The binder covers a mostly helical surface of a DUF6455 domain-containing protein from Rhodobacterales. Arginines near the target's N-terminus form one part of this surface, and the rest mixes leucines and isoleucines with acidic side chains. All structures and binding effects described here are computed, with none measured.

Target sequence: MADRDTLRKHADLFDRMATTLGHDLEESALKGQVRIDEISDAVLACTGCSNPAHCSDWLATRDTALQAPQYCRNRALLERLHP

Starting sequence of the 94-residue minibinder: DNLKFSDLSKLEKREALRLLKRNGVFAGFDPNDPKEVRRLRRDIRRLKKRVSLKSARRVLSVVIGGYRKMYKKAGFSKKDFLKTKKIILDAVNN

Co-folded model of the target and the binder:
């Protein structure tokens, strides 16, 4: 069971990762490219990440990237959002 | 009664997404935290000013469904979900 603080941290990390990869999760959901329940699942998967400090630092050092780090549990979902 | 996000108009979809993001459905809205409850009530009051009451009810039906799914997935209590649902329904009806 994830607590609320952990969920909030990882919702922020996941949203920042999507943004860095060029995706606006709200617009993706509006267009039907991702379901709301998939975003919820992605946040829960992110709470299981072994490298949240690296993820946070990686995001802080760049505005854009082509791919999520190899350890990212949501790499496949994020790849699906590319055209 | 069981409206899906896909059933909403484009404007209603944007309002639903705005509420879900602002009020922690992806990050565990806490119906026992007075600050979070005040924000949700304020956001619902503002929604009612931007759209018709019919549209507000449609938007909030979808939002309630989002909370139901997230609470189940996160293992949060059904009691907390029912409290969240009551807060939303009271806010739209007052």
């Amino acid at each position: 069971m994830a607590d609320r603080d952990t969920l909030r941290k990882h919702a922020d990390l996941f949203d920042r990762m999507a943004t860095t990869l060029g995706h606006d999760l709200e617009e993706s959901a509006l267009k039907g490219q991702v379901r709301i329940d998939e975003i919820s699942d992605a946040v829960l998967a992110c709470t299981g990440c072994s490298n949240p400090a690296h993820c946070s630092d990686w995001l802080a050092t760049r505005d854009t990237a082509l791919q999520a780090p190899q350890y990212c549990r949501n790499r496949a979902l994020l790849e699906r959002l590319h055209p | 009664d069981n409206l899906k996000f896909s059933d909403l108009s484009k404007l209603e979809k944007r309002e639903a997404l705005r509420l879900l993001k602002r009020n922690g459905v992806f990050a565990g809205f806490d119906p026992n935290d007075p600050k979070e409850v005040r924000r949700l009530r304020r956001d619902i009051r503002r929604l009612k000013k931007r759209v018709s009451l019919k549209s507000a009810r449609r938007v909030l039906s979808v939002v309630i469904g989002g909370y139901r799914k997230m609470y189940k997935k996160a293992g949060f209590s059904k009691k907390d979900f029912l409290k969240t649902k009551k807060i939303i329904l009271d806010a739209v009806n007052n």

At the start, binder helix 1 lies against target E26, E27, A29, L30 and I36. The following loop reaches target I36, I39, R4 and R8, while helix 3 meets target L7 and the stretch from D37 to L44. All mutations are in the binder, and each variant is made from and compared with the best design so far, called the working design.

F26T+G28Y leaves predicted binding about unchanged. In the loop, threonine gives up the phenylalanine's packing against target I36 and only grazes I39. The tyrosine adds packing against target L7 and R8, keeping the backbone hydrogen bond to R8 but losing that to R4. Gains and losses may offset each other, and the starting design stays.

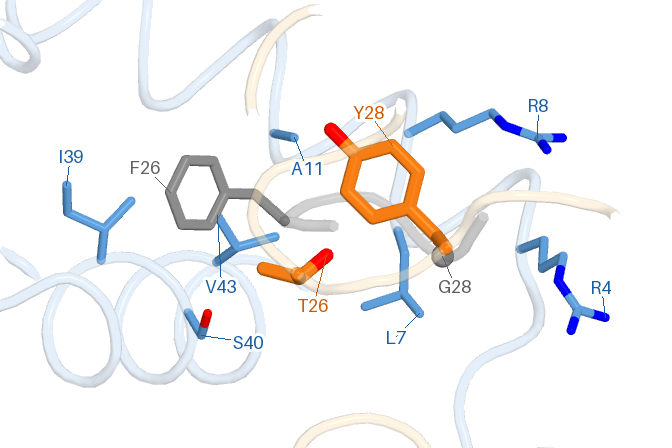
G28Y and F26T near target R4, L7, R8 and I39, with old side chains in gray, new ones in orange and target residues in blue. These views use one predicted model apiece and draw its polar contacts as dashes; the text goes by what most predictions agree on, which may be fewer bonds.

F5P+F26Y is inferior by the score. Proline at loop position 5 still meets target I36, whereas the tyrosine leaves I36, keeps I39 and adds A11, S40 and V43. These wider contacts do not explain the decline, and neither mutation can be singled out.

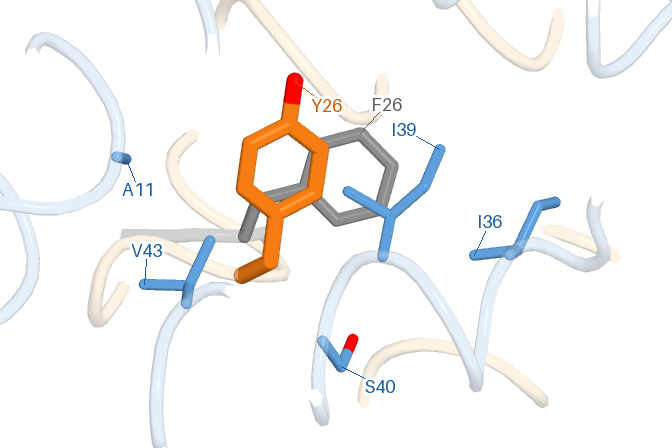
F26Y among target A11, I36, I39, S40 and V43.

A27S+K69H is predicted to stabilize the complex. Serine preserves the alanine's packing and backbone hydrogen bond with target R8. In helix 3, where the lysine has no steady partner, histidine rests against target D37 and hydrogen-bonds to D41. That attachment is a plausible source of the gain, although the pair does not isolate it. Both mutations enter the working design.

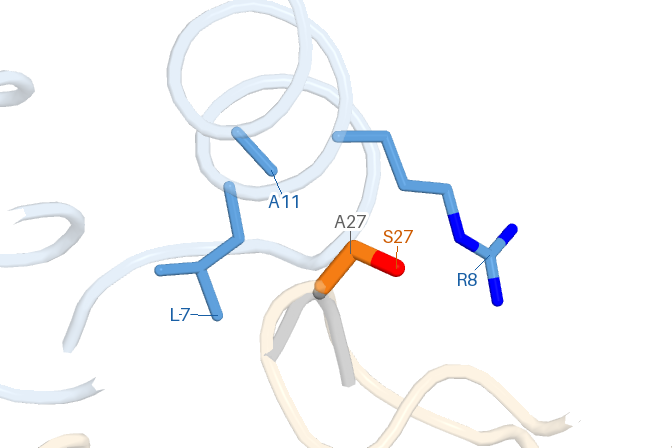
A27S beside target L7, R8 and A11.

A74K is expected to hurt. The helix 3 alanine makes a main-chain hydrogen bond with the backbone of target A2, which lysine trades for a glancing contact with L44. Binder G28 also loses its bond to target R4, and binder M70 leaves target L7. A small residue here probably lets the chains approach closely.

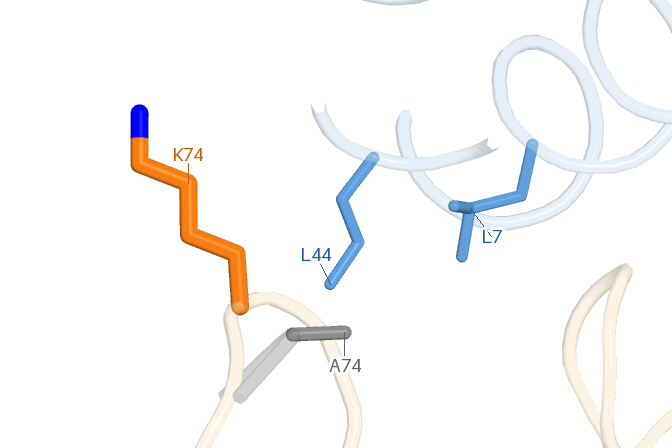
A74K near target L7 and L44.

G75L+F76I gives a far poorer predicted binder. In the loop after helix 3, leucine settles against target L7 and L44, while isoleucine loses the phenylalanine's contacts with R4 and L7. Binder M70 is parted from target L7 and L44, and binder K73 from L44, suggesting that the leucine displaces existing packing.

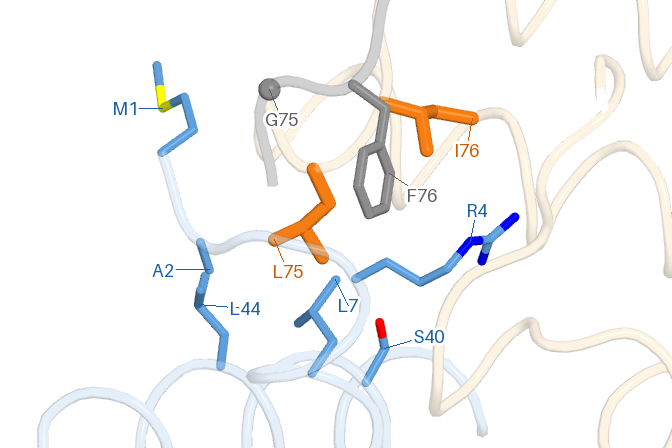
F76I and G75L with target M1, R4, L7 and L44.

F5I is predicted to destabilize the complex. Both side chains touch target I36, and binder L17 even regains contact with that residue. The contacts leave the loss unexplained, though a flat ring may fit this spot better than a branched chain.

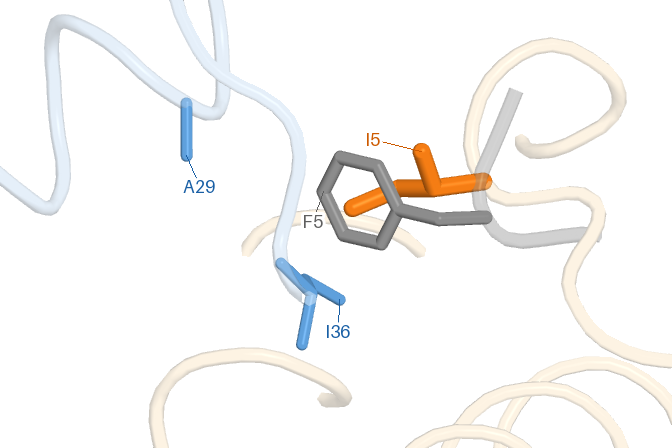
F5I next to target A29 and I36.

L17F is far superior by the score. The helix 1 leucine contacts target E26, A29 and L30; phenylalanine keeps the first two and adds L25, I36 and I39. The larger ring appears to fill a hydrophobic patch that leucine only partly covers. Nearby, binder F5 picks up target L30, and binder R14 replaces K21 as the salt-bridge partner of target E26. The mutation is carried forward.

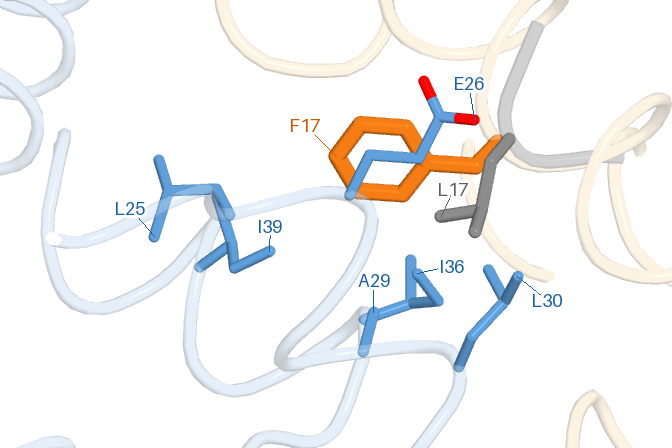
L17F among target L25, E26, A29, L30, I36 and I39.

Y71F+K73M is expected to help, and both helix 3 mutations join the working design. Phenylalanine only brushes target R4, where tyrosine has no steady contact, and methionine replaces the lysine's packing against target L44 with faint contacts to D41 and L44. Such marginal contacts do not account for the gain.

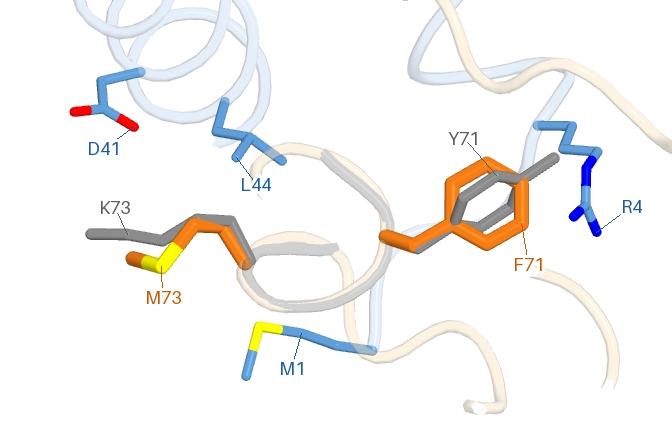
K73M and Y71F near target M1, R4, D41 and L44.

F26I+F29W is predicted to destabilize the complex greatly. Isoleucine keeps target I39 and reaches V43, but abandons I36 and S40. Tryptophan retains the loop's backbone hydrogen bond to target R4. Either the lost ring at 26 or the added bulk at 29 could be responsible, and the tolerated F26T+G28Y pair cautions against blaming the ring alone.

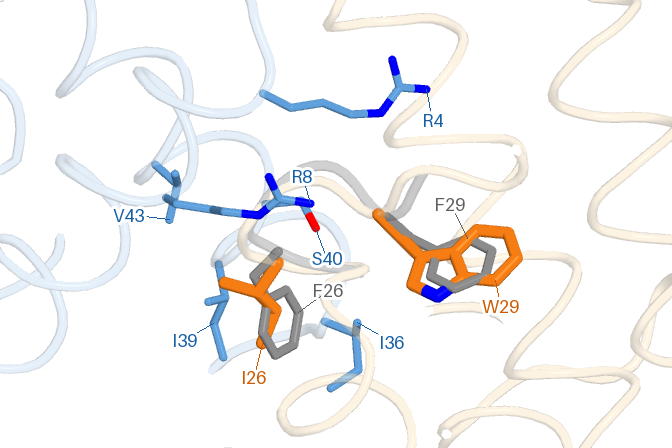
F26I and F29W with target R4, I36, I39, S40 and V43.

L20M+H69Y scores about level with the working design and is not adopted. Methionine in helix 1 meets target I36 as leucine does. Tyrosine reproduces the histidine's packing against target D37 and hydrogen bond to D41, and its extra packing against S40 and D41 brings no evident benefit.

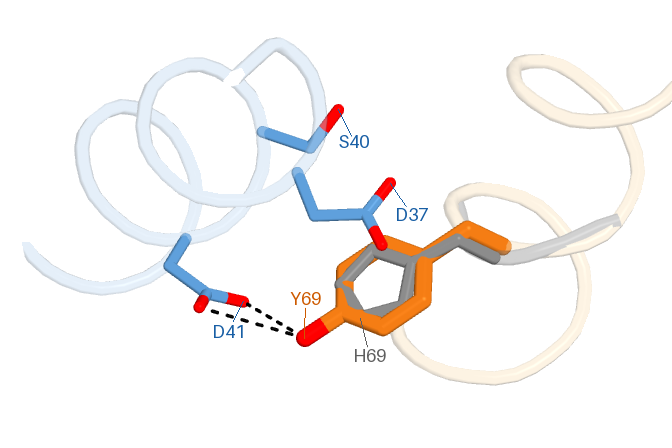
H69Y beside target D37, S40 and D41.

F76A makes little difference to predicted binding and is not carried forward. The loop loses its packing against target R4 and L7, and alanine touches M1 instead. The ring therefore seems dispensable, which points toward G75L as the likelier cause of the large loss with G75L+F76I.

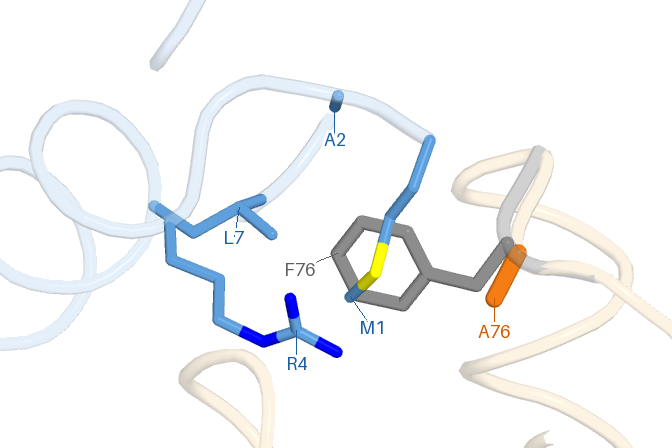
F76A near target M1, A2, R4 and L7.

H69R+F76D yields a poorer predicted binder. Arginine stays against target D37 and forms a salt bridge with D41, while aspartate finds no steady partner. Binder M70 loses target S40 and L44, and binder G28 loses its bond to target R4. These losses may outweigh the new charge pair, but either mutation could cause them.

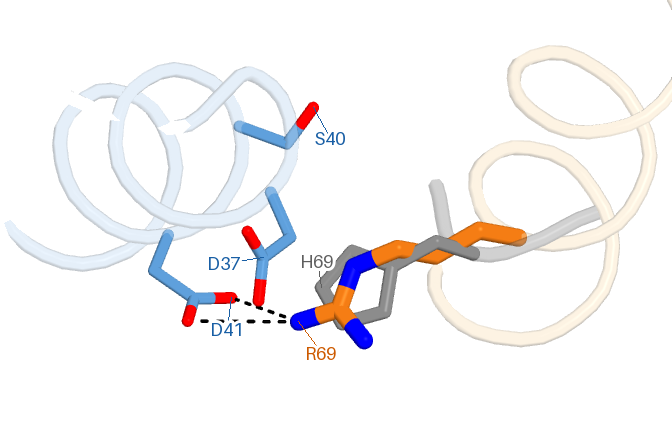
H69R facing target D37, S40 and D41.

E36K is roughly neutral by the score, so the glutamate stays. This helix 2 mutation replaces a salt bridge to target R8 with a like charge nearby, and binder G28 loses its backbone bond to R8. The contacts would suggest a penalty; perhaps solvent screens the charges enough that they matter little.

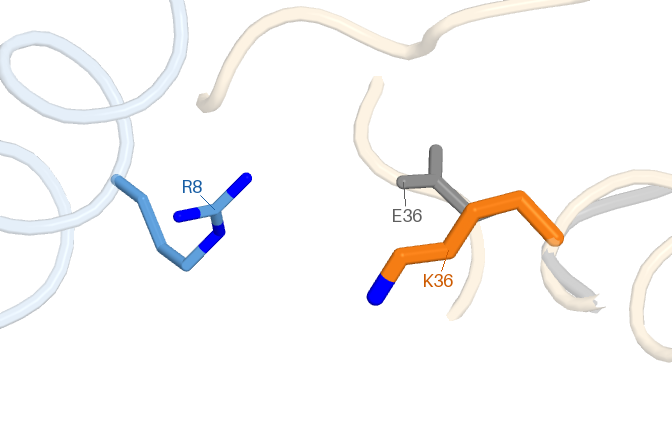
E36K beside target R8.

R39K+H69K is expected to hurt. Binder position 39, in helix 2, has no steady target contact with either residue. Lysine at 69 forms a salt bridge with target D37 but gives up the hydrogen bond to D41. Together with the arginine variant, this suggests that a polar ring suits the site better than a flexible cation, though both comparisons include a second mutation.

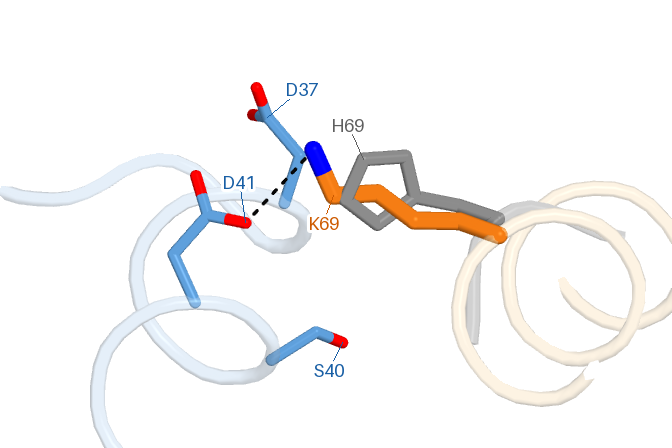
H69K with target D37, S40 and D41.

With S27A+M70I, the design is inferior by the score. Alanine still lies against target R8, but isoleucine in helix 3 holds only S40, where methionine also reaches L44. Backbone bonds from binder G28 to target R4 and from binder A74 to target A2 disappear. The shorter, branched side chain may seat the helix less well, although S27A could contribute.

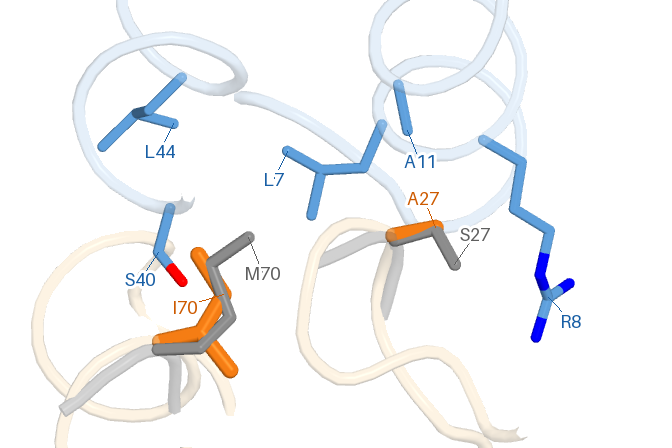
S27A and M70I near target L7, R8, S40 and L44.

F17P is predicted to weaken the complex. Of the patch under the phenylalanine, proline retains only target A29. Binder K13 also loses target L30, and binder R14 its salt bridge to target E26. Since proline lacks a backbone amide hydrogen, it probably disturbs helix 1 as well as leaving the patch uncovered.

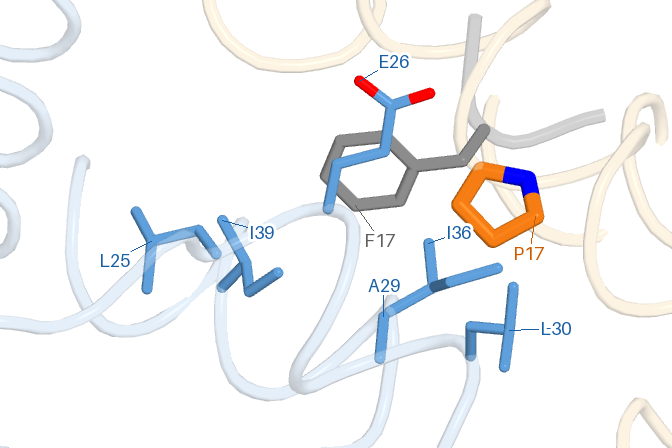
F17P among target L25, E26, A29, L30, I36 and I39.

R14A+E36R is a far poorer predicted binder, and no reliable arrangement of the complex emerges from which to read new contacts. In the working design, binder R14 forms salt bridges with target E26 and E27 and lies against L30, while binder E36 pairs with target R8. Because E36K is tolerated, removal of R14 is the likelier cause, though it is not tested alone.

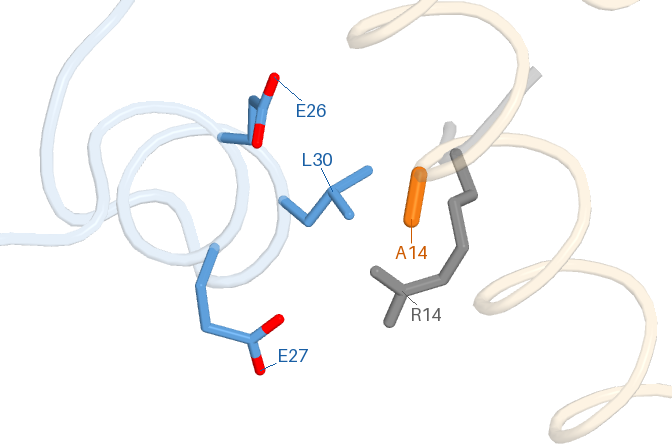
R14A with target E26, E27 and L30.

H69Y alone is expected neither to help nor to hurt, and histidine remains. Tyrosine again keeps the contact with target D37 and the hydrogen bond to D41 while extending over S40. The two polar rings appear to do the same job.

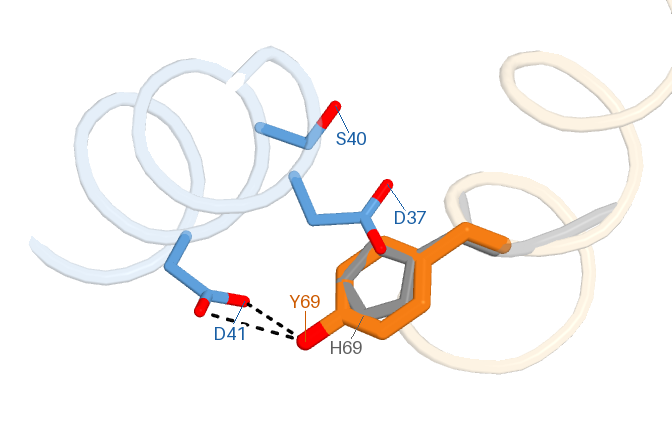
H69Y against target D37, S40 and D41.

S27V is inferior by the score. Valine maintains the serine's packing against target R8 and adds A11, so lost contacts do not explain the result. A branched, nonpolar residue may restrict a loop whose backbone hydrogen-bonds to the target.

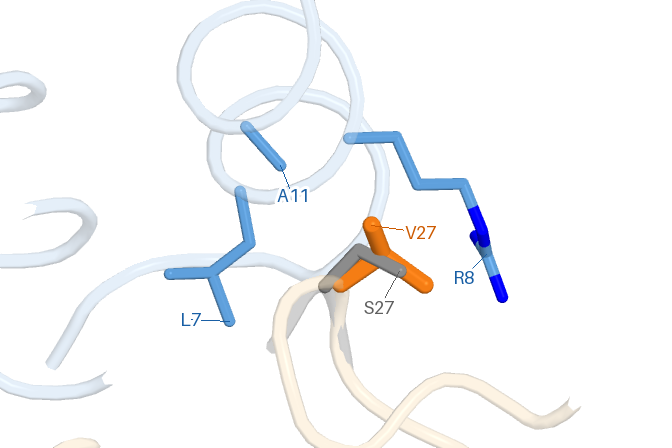
S27V near target L7, R8 and A11.

The best design overall carries L17F+A27S+K69H+Y71F+K73M. It is a far better predicted binder than the start, with a confidently modelled interface.

Final sequence: DNLKFSDLSKLEKREAFRLLKRNGVFSGFDPNDPKEVRRLRRDIRRLKKRVSLKSARRVLSVVIGGYRHMFKMAGFSKKDFLKTKKIILDAVNN

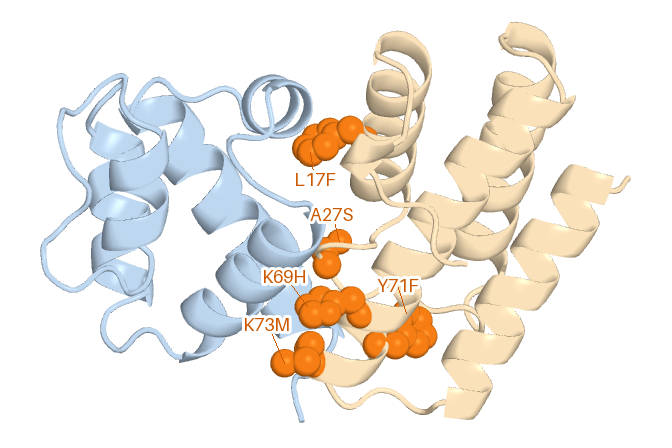
The whole final complex, with the target in pale blue, the binder in pale orange and side chains that differ from the start as orange spheres.

Against this target, the predictions most clearly favor phenylalanine at binder position 17, covering target L25, A29, I36 and I39. They support flanking it with binder F5 and, less certainly, F26, and keeping arginine at binder position 14 opposite target E26 and E27. In helix 3, they favor histidine or tyrosine at 69 to hydrogen-bond with target D41, probably methionine at 70 to span target S40 and L44, and alanine at 74 beside the target's N-terminal backbone. Binder F71 and M73 are preferred as a pair, for no clear structural reason. Serine at binder position 27 suits the loop that presents its backbone to target R4 and R8, whereas the charge at binder 36 and the ring at binder 76 appear dispensable. In the binder, the predictions argue against proline at 17, isoleucine at 5, valine at 27 and lysine at 74 and, on the evidence of paired mutations only, against bulk at 75 and long cationic side chains at 69.